Designing a minibinder for a mite polysaccharide biosynthesis domain

The target is a polysaccharide biosynthesis domain-containing protein from the mite order Sarcoptiformes, possibly represented here by a single domain. Its site is a broad surface of helices, short strands and loops, where hydrophobic patches lie among charged side chains.

Target sequence: MSSDSTADASAAVAEESVGIGSVLSRPADEFVNDPNIEGLWLSKAVTHMEVYFKLISSLPSLKTLRLTKHDDHVYTTFRQQFPQLDIKSMTEQTLKSDEAKTQWRQYCNEIQEFVEDFNFATLLRLDCRQDYSEANTIVVPRAQFVAIEVARNREGLNDGLNQLFK

The starting binder has 69 residues, forming two helices with a loop at each end: MSISFDRVSESFRRYLIKKAREFRQDVKDDAEMLRARRAAGDDDVDDDLRFLEQILENLRRIVAYPLLQ

Predicted starting complex, target first:
Amino acid sequence: MSSDSTADASAAVAEESVGIGSVLSRPADEFVNDPNIEGLWLSKAVTHMEVYFKLISSLPSLKTLRLTKHDDHVYTTFRQQFPQLDIKSMTEQTLKSDEAKTQWRQYCNEIQEFVEDFNFATLLRLDCRQDYSEANTIVVPRAQFVAIEVARNREGLNDGLNQLFK
Amino acid sequence: MSISFDRVSESFRRYLIKKAREFRQDVKDDAEMLRARRAAGDDDVDDDLRFLEQILENLRRIVAYPLLQ
Repeated sequence: MSSDSTADASAAVAEESVGIGSVLSRPADEFVNDPNIEGLWLSKAVTHMEVYFKLISSLPSLKTLRLTKHDDHVYTTFRQQFPQLDIKSMTEQTLKSDEAKTQWRQYCNEIQEFVEDFNFATLLRLDCRQDYSEANTIVVPRAQFVAIEVARNREGLNDGLNQLFK
Repeated sequence: MSISFDRVSESFRRYLIKKAREFRQDVKDDAEMLRARRAAGDDDVDDDLRFLEQILENLRRIVAYPLLQ
């Protein structure tokens, strides 16, 4: 009891830089660039990116490809809330406007029960006719990635990648 | 298009880290803006704040999302 209080007062700075457990107990707004954490994220993000693109570039038709157990609900809700959003070729500017960010947060919160890890940082291609690249990749919450890619698959927008990237 | 290790060059890896840092900063800036709006009386921002704060927490832990199939 008193040890924790005394340690917090006298060792707060030292413990802020120690171990993952100490970092996880800090407020989210004190997050700093940590090369070890960034490296772990990068390794997993690249793996996911490579597996996903290999999958969608290996099949002649993607309309029945499932990304979640609830793709029907994810897709229906997506097009109800974004009935005319162009998802074939998107730009970072249009995805990151104040209006778009507000609308996407509302969507992600609404479907969060239906998408595992719905808020994890995930790599999304901007132009669905191209592979991931410096010109064609942004980071979004996973629910946004799932909504866009389920829609791209169901609407035939990812079709043909298997011939372009064989 | 090459599929091997050449596909993910050092330049592309640095780009991805840069984009992750930009994403985190955007989320942090949005959360600060929403906190200011709540302090000014707009209590309709709590769900959005929770969403943004959870993203920042996940970036500290960073767990790769498994491929769904």

All structures and effects described here are computed predictions, and no binding has been measured. Each variant is built on the best design so far, the incumbent, and compared with it.

The first variant has leucine in place of Arg35, serine in place of Ala64 and methionine in place of Leu67. Arg35 has no steady partner, Ala64 touches target Lys44, and Leu67 meets target Val51 and Tyr52. Predicted binding is unchanged, so the starting design remains the incumbent. Leu35 reaches target Leu24 and Met67 moves to target His48 and Phe120, while Ser64 loses contact; gains and losses may cancel.

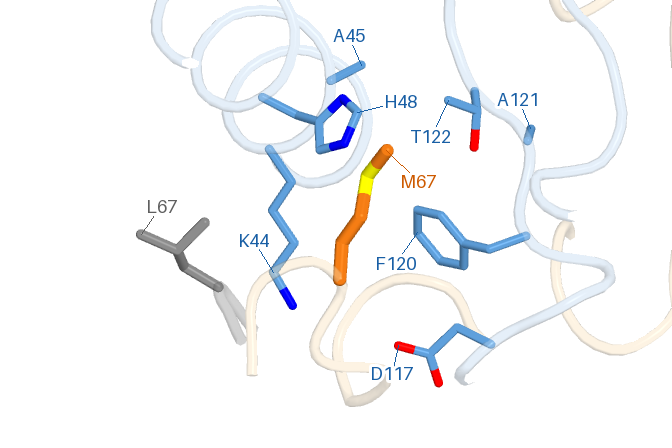
Methionine replacing Leu67 near target His48 and Phe120, with the old binder overlaid on the new pose, the old side chain gray, the new orange and target residues blue. In every panel, a dashed line is a polar contact in that particular model; the text follows the consensus of the predictions, so the two can differ.

Next come glycine in place of Arg13, lysine in place of Leu52 and isoleucine in place of Val63. The originals rest on target Leu42, Arg105 and Phe120, respectively. The set is predicted to diminish binding and is dropped. Ile63 keeps its partner, but Gly13 hardly reaches Leu42 and Lys52 leaves Arg105, possibly repelled by its charge.

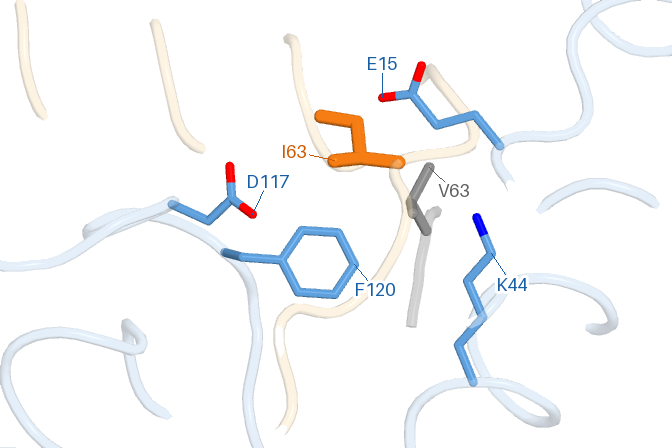
Isoleucine replacing Val63, with target Lys44, Asp117 and Phe120.

Leucine in place of Phe23 removes a helix 1 ring that lies on target Ala121, Val139, Val140 and Pro141. This change is predicted to diminish binding and is not kept. Leucine holds only the two valines and the binder shifts, suggesting that this hydrophobic patch needs a broader side chain.

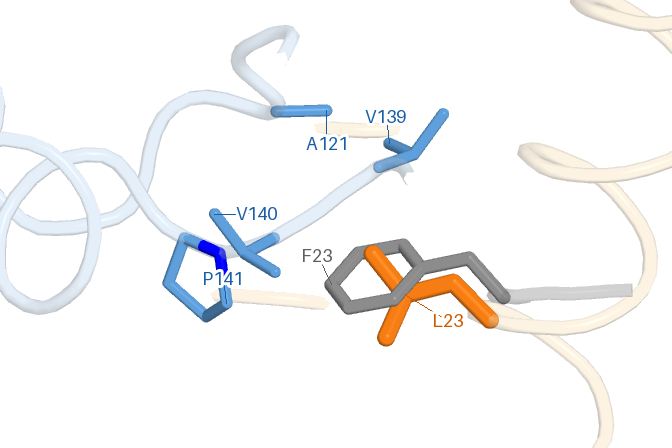
Leucine replacing Phe23, with target Ala121, Val139, Val140 and Pro141.

Helix 1 then takes valine in place of Ser11, methionine in place of Ala20 and lysine in place of Arg21. Ser11 hydrogen-bonds to target Glu134, Ala20 touches target Trp41, and Arg21 pairs with target Glu38. Predicted binding holds level, and the incumbent stays. In a shifted pose, Lys21 preserves the salt bridge, while new packing of Met20 on Glu38 may offset the lost hydrogen bond.

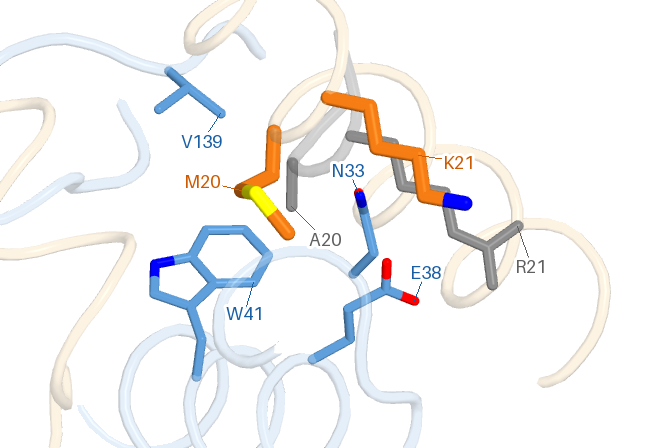
Lysine replacing Arg21 and methionine replacing Ala20, with target Glu38 and Trp41.

Alanine in place of Ile55 shortens a helix 2 residue that only grazes target Asn119 and Pro141. The variant is predicted to diminish binding and is discarded. Ala55 still brushes Asn119, but binder Asp30 and Asp48 lose packing on target Lys101 and Arg105. Isoleucine may support the surrounding structure, since its direct contacts explain little.

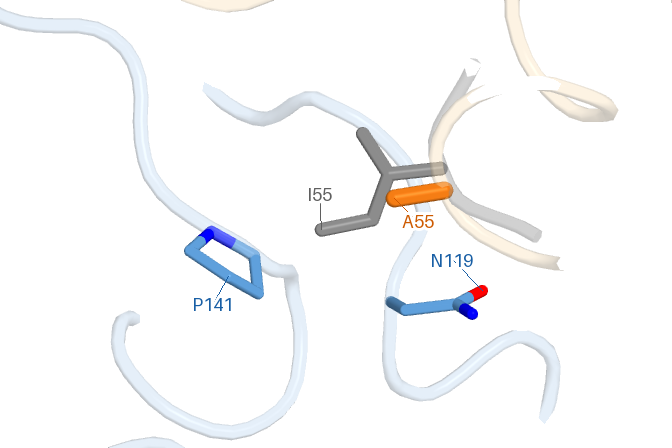
Alanine replacing Ile55, with target Asn119 and Pro141.

In the tail, methionine in place of Leu68 alters a contact with the target's Leu67. Predicted binding is unaffected, and the leucine stays. Methionine makes only a glancing contact, so this one probably contributes little.

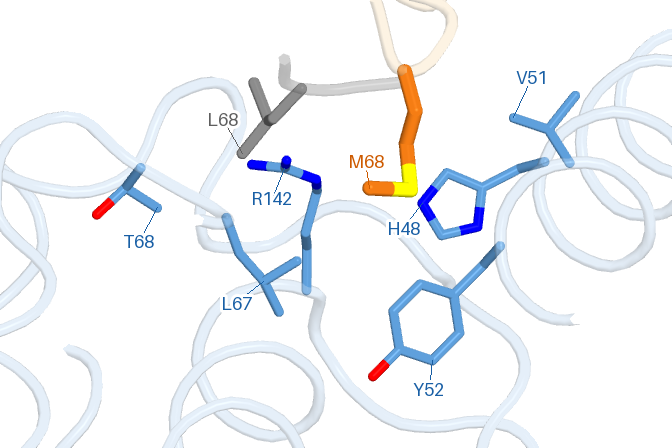
Methionine replacing Leu68, with target Val51, Tyr52 and Leu67.

Histidine in place of Tyr65 exchanges a ring that lies against target Glu116 and Asp117. With no change in predicted binding, the incumbent stands. His65 hydrogen-bonds to target Asp117 and, through backbone, Lys44, and touches Phe120. The new bonds may merely replace bonds to water.

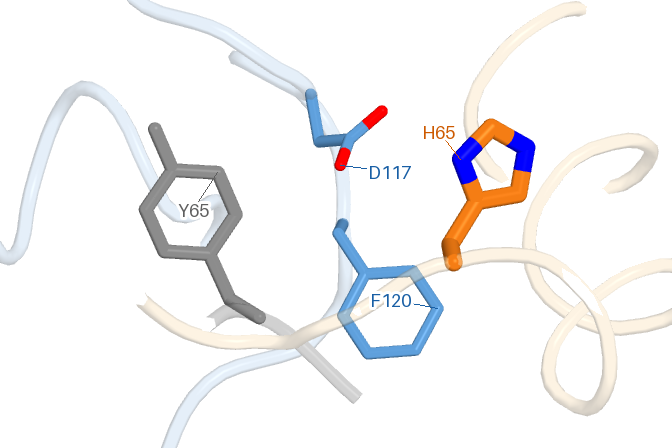
Histidine replacing Tyr65, old binder overlaid, with target Asp117 and Phe120.

Tyrosine in place of Ala20 enlarges a helix 1 residue whose sole partner is target Trp41. The change is predicted to boost binding, and this variant becomes the incumbent. Tyr20 packs on both Trp41 and target Glu38, probably filling space that alanine leaves empty. Methionine reached the same pair without net gain, so either the flat ring fits better or methionine's companion changes masked a benefit.

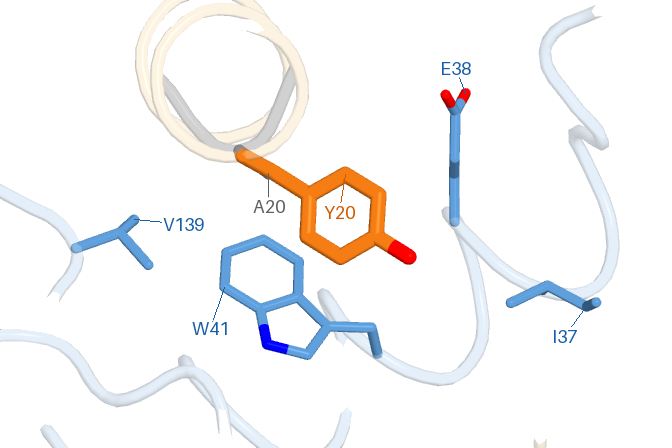
Tyrosine replacing Ala20, with target Ile37, Glu38 and Trp41.

The next variant carries leucine in place of both Phe5 and Val8, and asparagine in place of Gln54. Phe5 has no stable contact, Val8 skims target Val46 and Glu50, and Gln54 skims target Phe118 and Asn119. Predicted binding stays much the same, and none is adopted. Leu8 settles on Val46 and Asn54 forms a backbone hydrogen bond with Asn119, additions perhaps too peripheral to matter.

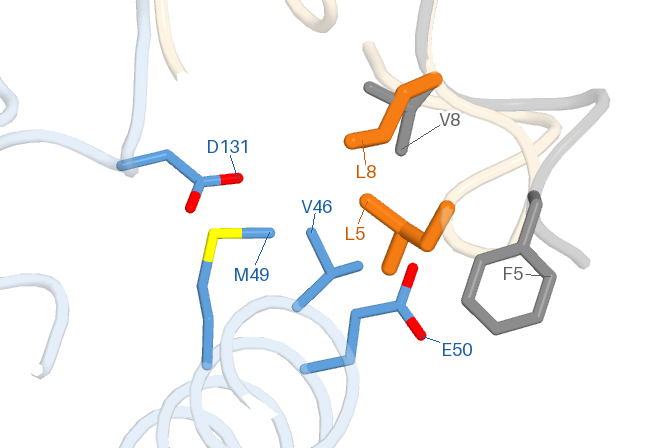
Leucines replacing Phe5 and Val8, old binder overlaid, with target Val46, Met49 and Glu50.

Proline in place of Asp47 comes with glycine in place of Pro66 and serine in place of Leu68. Asp47 lightly touches target Asn109, Pro66 packs on target Glu116, Asp117 and Arg142, and Leu68 grazes target Tyr52, Leu55 and Leu67. The trio leaves predicted binding unchanged and is set aside. Pro47 makes a backbone hydrogen bond to Asn109, while the tail largely lets go, apparently at little cost.

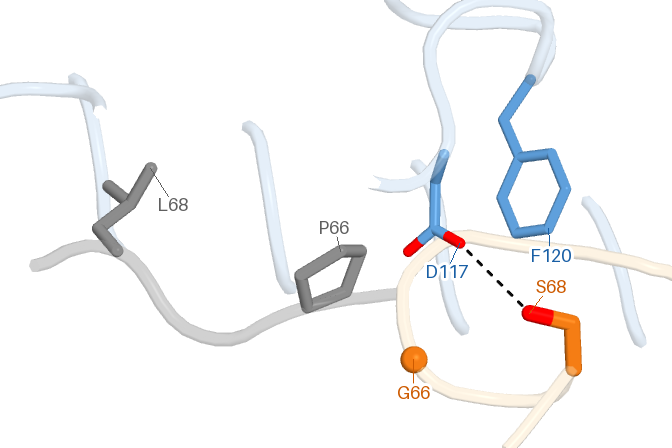
Glycine replacing Pro66 and serine replacing Leu68, old binder overlaid, with target Asp117 and Phe120.

Another variant has glutamine in place of Lys28, histidine in place of Arg35 and asparagine in place of Pro66. Only the proline has steady partners, target Glu116, Asp117 and Arg142. The predicted effect on binding is negligible, so the incumbent remains. The pose shifts and Asn66 just brushes target Leu40 and Lys44, again suggesting that the proline's contacts are dispensable.

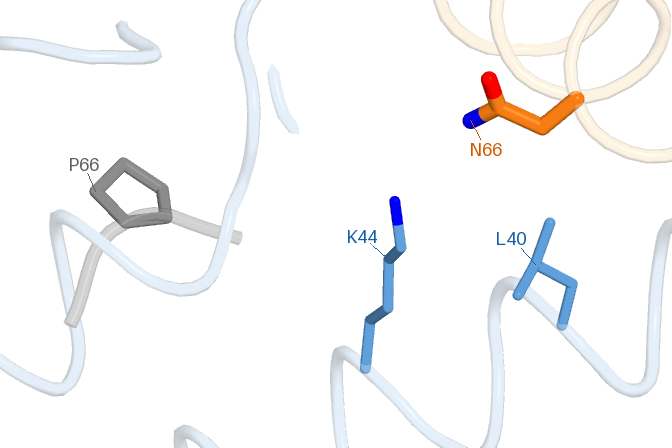
Asparagine replacing Pro66, old binder overlaid, with target Leu40 and Lys44.

Tyrosine in place of Phe23, valine in place of Ile55 and alanine in place of Leu59 follow. Phe23 covers its hydrophobic patch, Ile55 now packs on target Asn119, and Leu59 grazes target Ile37 and Ala121. Together they are predicted to boost binding, and all three pass into the new incumbent. Tyr23 keeps all four partners, Val55 loosens its contact, and Ala59 packs on target Phe31 and Ile37. The pose shifts, with Tyr20 also reaching Ala121. Smaller side chains may let helix 2 seat differently, but no single change can be credited.

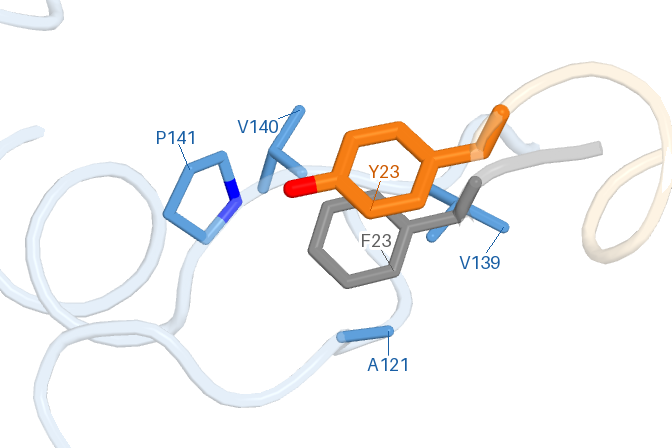
Tyrosine replacing Phe23, with target Ala121, Val139, Val140 and Pro141.

The following variant combines glutamate in place of Lys19, tyrosine in place of Phe51 and proline in place of Leu67. Lys19 forms a salt bridge with target Glu92, Leu67 is free, and Phe51 nests among target Arg105, Cys108, Asn109, Phe118, Asn119 and Pro141. This is predicted to diminish binding sharply and is rejected. Pro67 finds target Leu40, but Glu19 faces a like charge and Tyr51 loses Asn119 and Pro141; either could contribute.

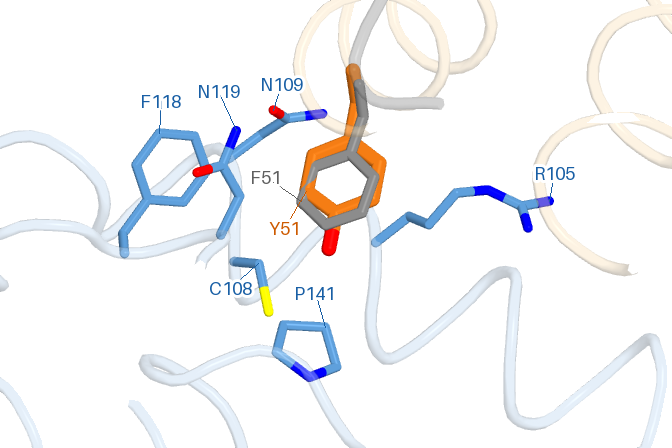
Tyrosine replacing Phe51, with target Arg105, Cys108, Phe118 and Pro141.

Methionine in place of Leu16 joins phenylalanine in place of Leu52 and isoleucine in place of Arg60. Leu16 touches target Leu42 and Leu123, and Leu52 touches target Arg105. Arg60 hydrogen-bonds to the target backbone at Val23, Leu24 and Arg26, and packs on Leu24 and Phe31. The combination is predicted to diminish binding greatly and goes no further. Met16 and Phe52 retain their predecessors' partners in a shifted pose, but Ile60, on target Ala28 and Phe31, cannot supply arginine's hydrogen bonds, a plausible cause.

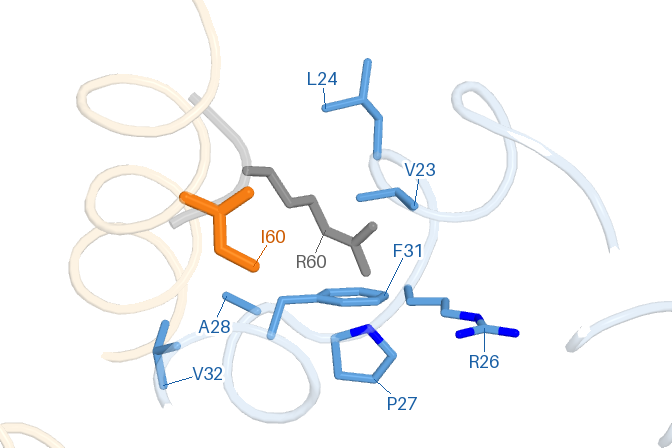
Isoleucine replacing Arg60, with target Val23, Leu24, Arg26, Ala28 and Phe31.

Next are lysine in place of Leu56, tyrosine in place of Glu57 and valine in place of Leu67. Leu56 skims target Ala28 and Asp29, Glu57 rests on Ala28, and Leu67 has no partner. They are predicted to diminish binding steeply, and the incumbent is retained. Val67 reaches target Leu55, but Lys56 and Tyr57 make no steady contact. The binder shifts and Arg60 loses its bond to target Val23, suggesting that this edge has loosened.

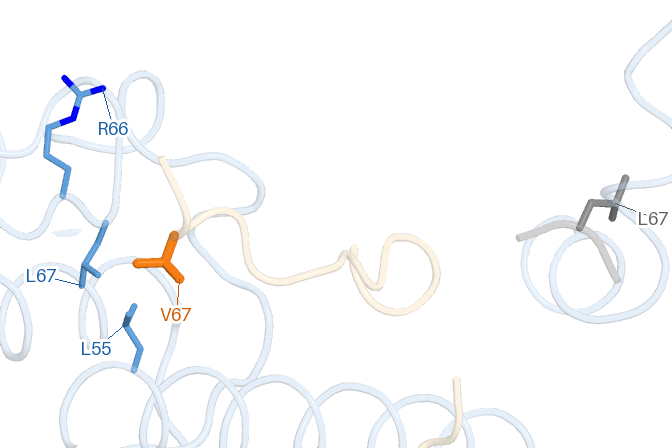
Valine replacing Leu67, old binder overlaid, with target Leu55, Arg66 and Leu67.

A further variant has tryptophan in place of Tyr20, isoleucine in place of Phe51 and histidine in place of Tyr65. Tyr20 contacts target Glu38, Trp41 and Ala121, Phe51 occupies its pocket, and Tyr65 is now free. The set is predicted to diminish binding severely and is abandoned. Trp20 trades Ala121 for target Ile37, His65 stays free, and Ile51 keeps only target Asn109 and Phe118. An underfilled pocket is a likely contributor.

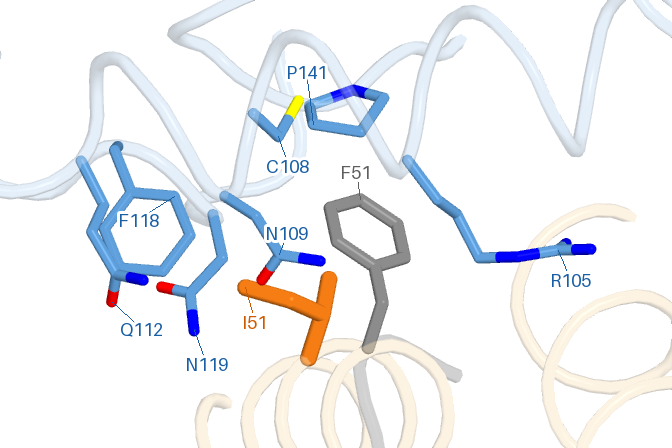
Isoleucine replacing Phe51, with target Arg105, Asn109, Phe118 and Pro141.

Tyrosine in place of Phe51 now appears alone, adding a hydroxyl to the ring between target Arg105 and Pro141. It is predicted to diminish binding, so phenylalanine stays. Contacts with target Asn119 and Pro141 vanish again, suggesting that the pocket accommodates the hydroxyl poorly. The loss is smaller than in the earlier triple change.

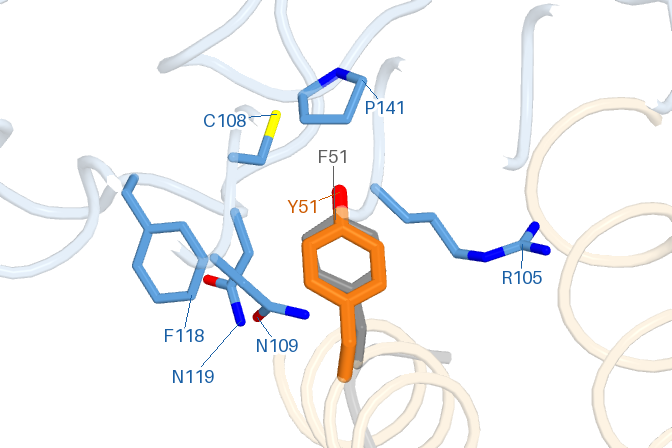
Tyrosine replacing Phe51, with target Cys108, Phe118, Asn119 and Pro141.

Glutamate in place of Lys19, also alone, reverses the charge paired with target Glu92. Predicted binding is essentially unaltered, and lysine is kept. Glu19 sits near Glu92, but binder Glu22 no longer does, which may compensate. The salt bridge appears dispensable, and neither isolated change reproduces the triple's large loss.

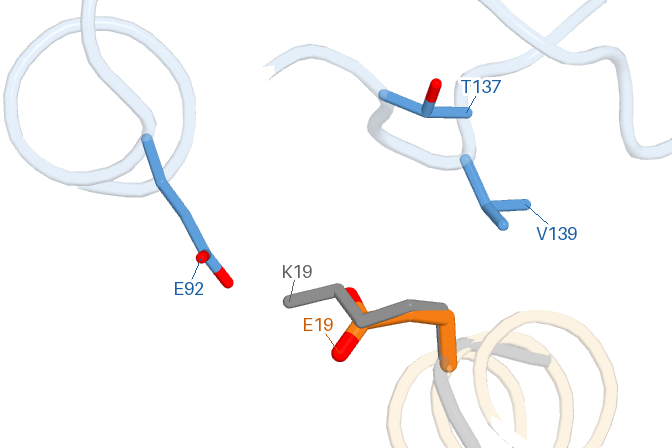
Glutamate replacing Lys19, with target Glu92, Thr137 and Val139.

Leucine in place of Ile17 accompanies serine in place of Phe51 and glutamate in place of Leu56. Ile17 lies on target Glu38 and Leu42, Phe51 fills its pocket, and Leu56 brushes target Ala28 and Asp29. The variant is predicted to diminish binding markedly and is not adopted. The pose shifts, Leu17 keeps both partners and Glu56 has none. Ser51 offers just a hydrogen bond to target Asn109, probably a poor exchange for the ring's packing.

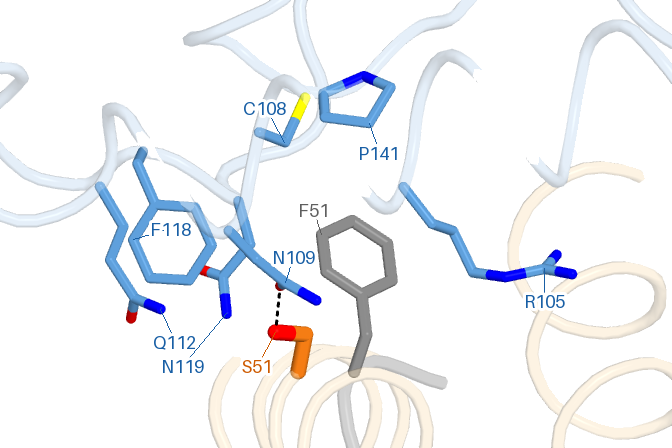
Serine replacing Phe51, with target Arg105, Cys108, Asn109 and Phe118.

The best design overall carries Tyr20, Tyr23, Val55 and Ala59, and is predicted to boost binding over the start, with a confidently modelled interface: MSISFDRVSESFRRYLIKKYREYRQDVKDDAEMLRARRAAGDDDVDDDLRFLEQVLENARRIVAYPLLQ

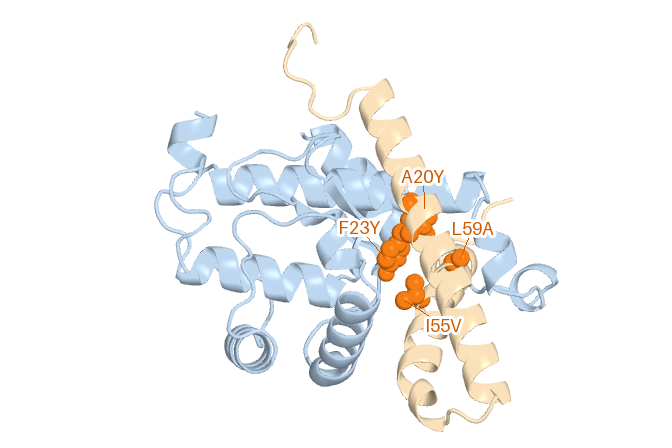
The final complex, with the target pale blue, the binder pale orange and the changed side chains as orange spheres.

For this target, the predictions favor three aromatic anchors on the binder: tyrosine at 20 against target Trp41 and Glu38, phenylalanine or tyrosine at 23 over target Ala121 and Val139 to Pro141, and phenylalanine at 51 in the pocket beside target Cys108 and Phe118. Evidence from combined changes also supports arginine at 60 to engage the target backbone, alanine at 59 with valine at 55, and retaining Leu56 and Glu57. Binder Phe12 and Leu16 provide further hydrophobic packing, and Asp30 and Asp48 pair with target Arg105, though none is tested alone.

The predictions argue against leucine at 23, alanine at 55, and either a hydroxyl or a smaller side chain at 51. Changes to the terminal loops, or to the charge at 19, offer little predicted gain in binding.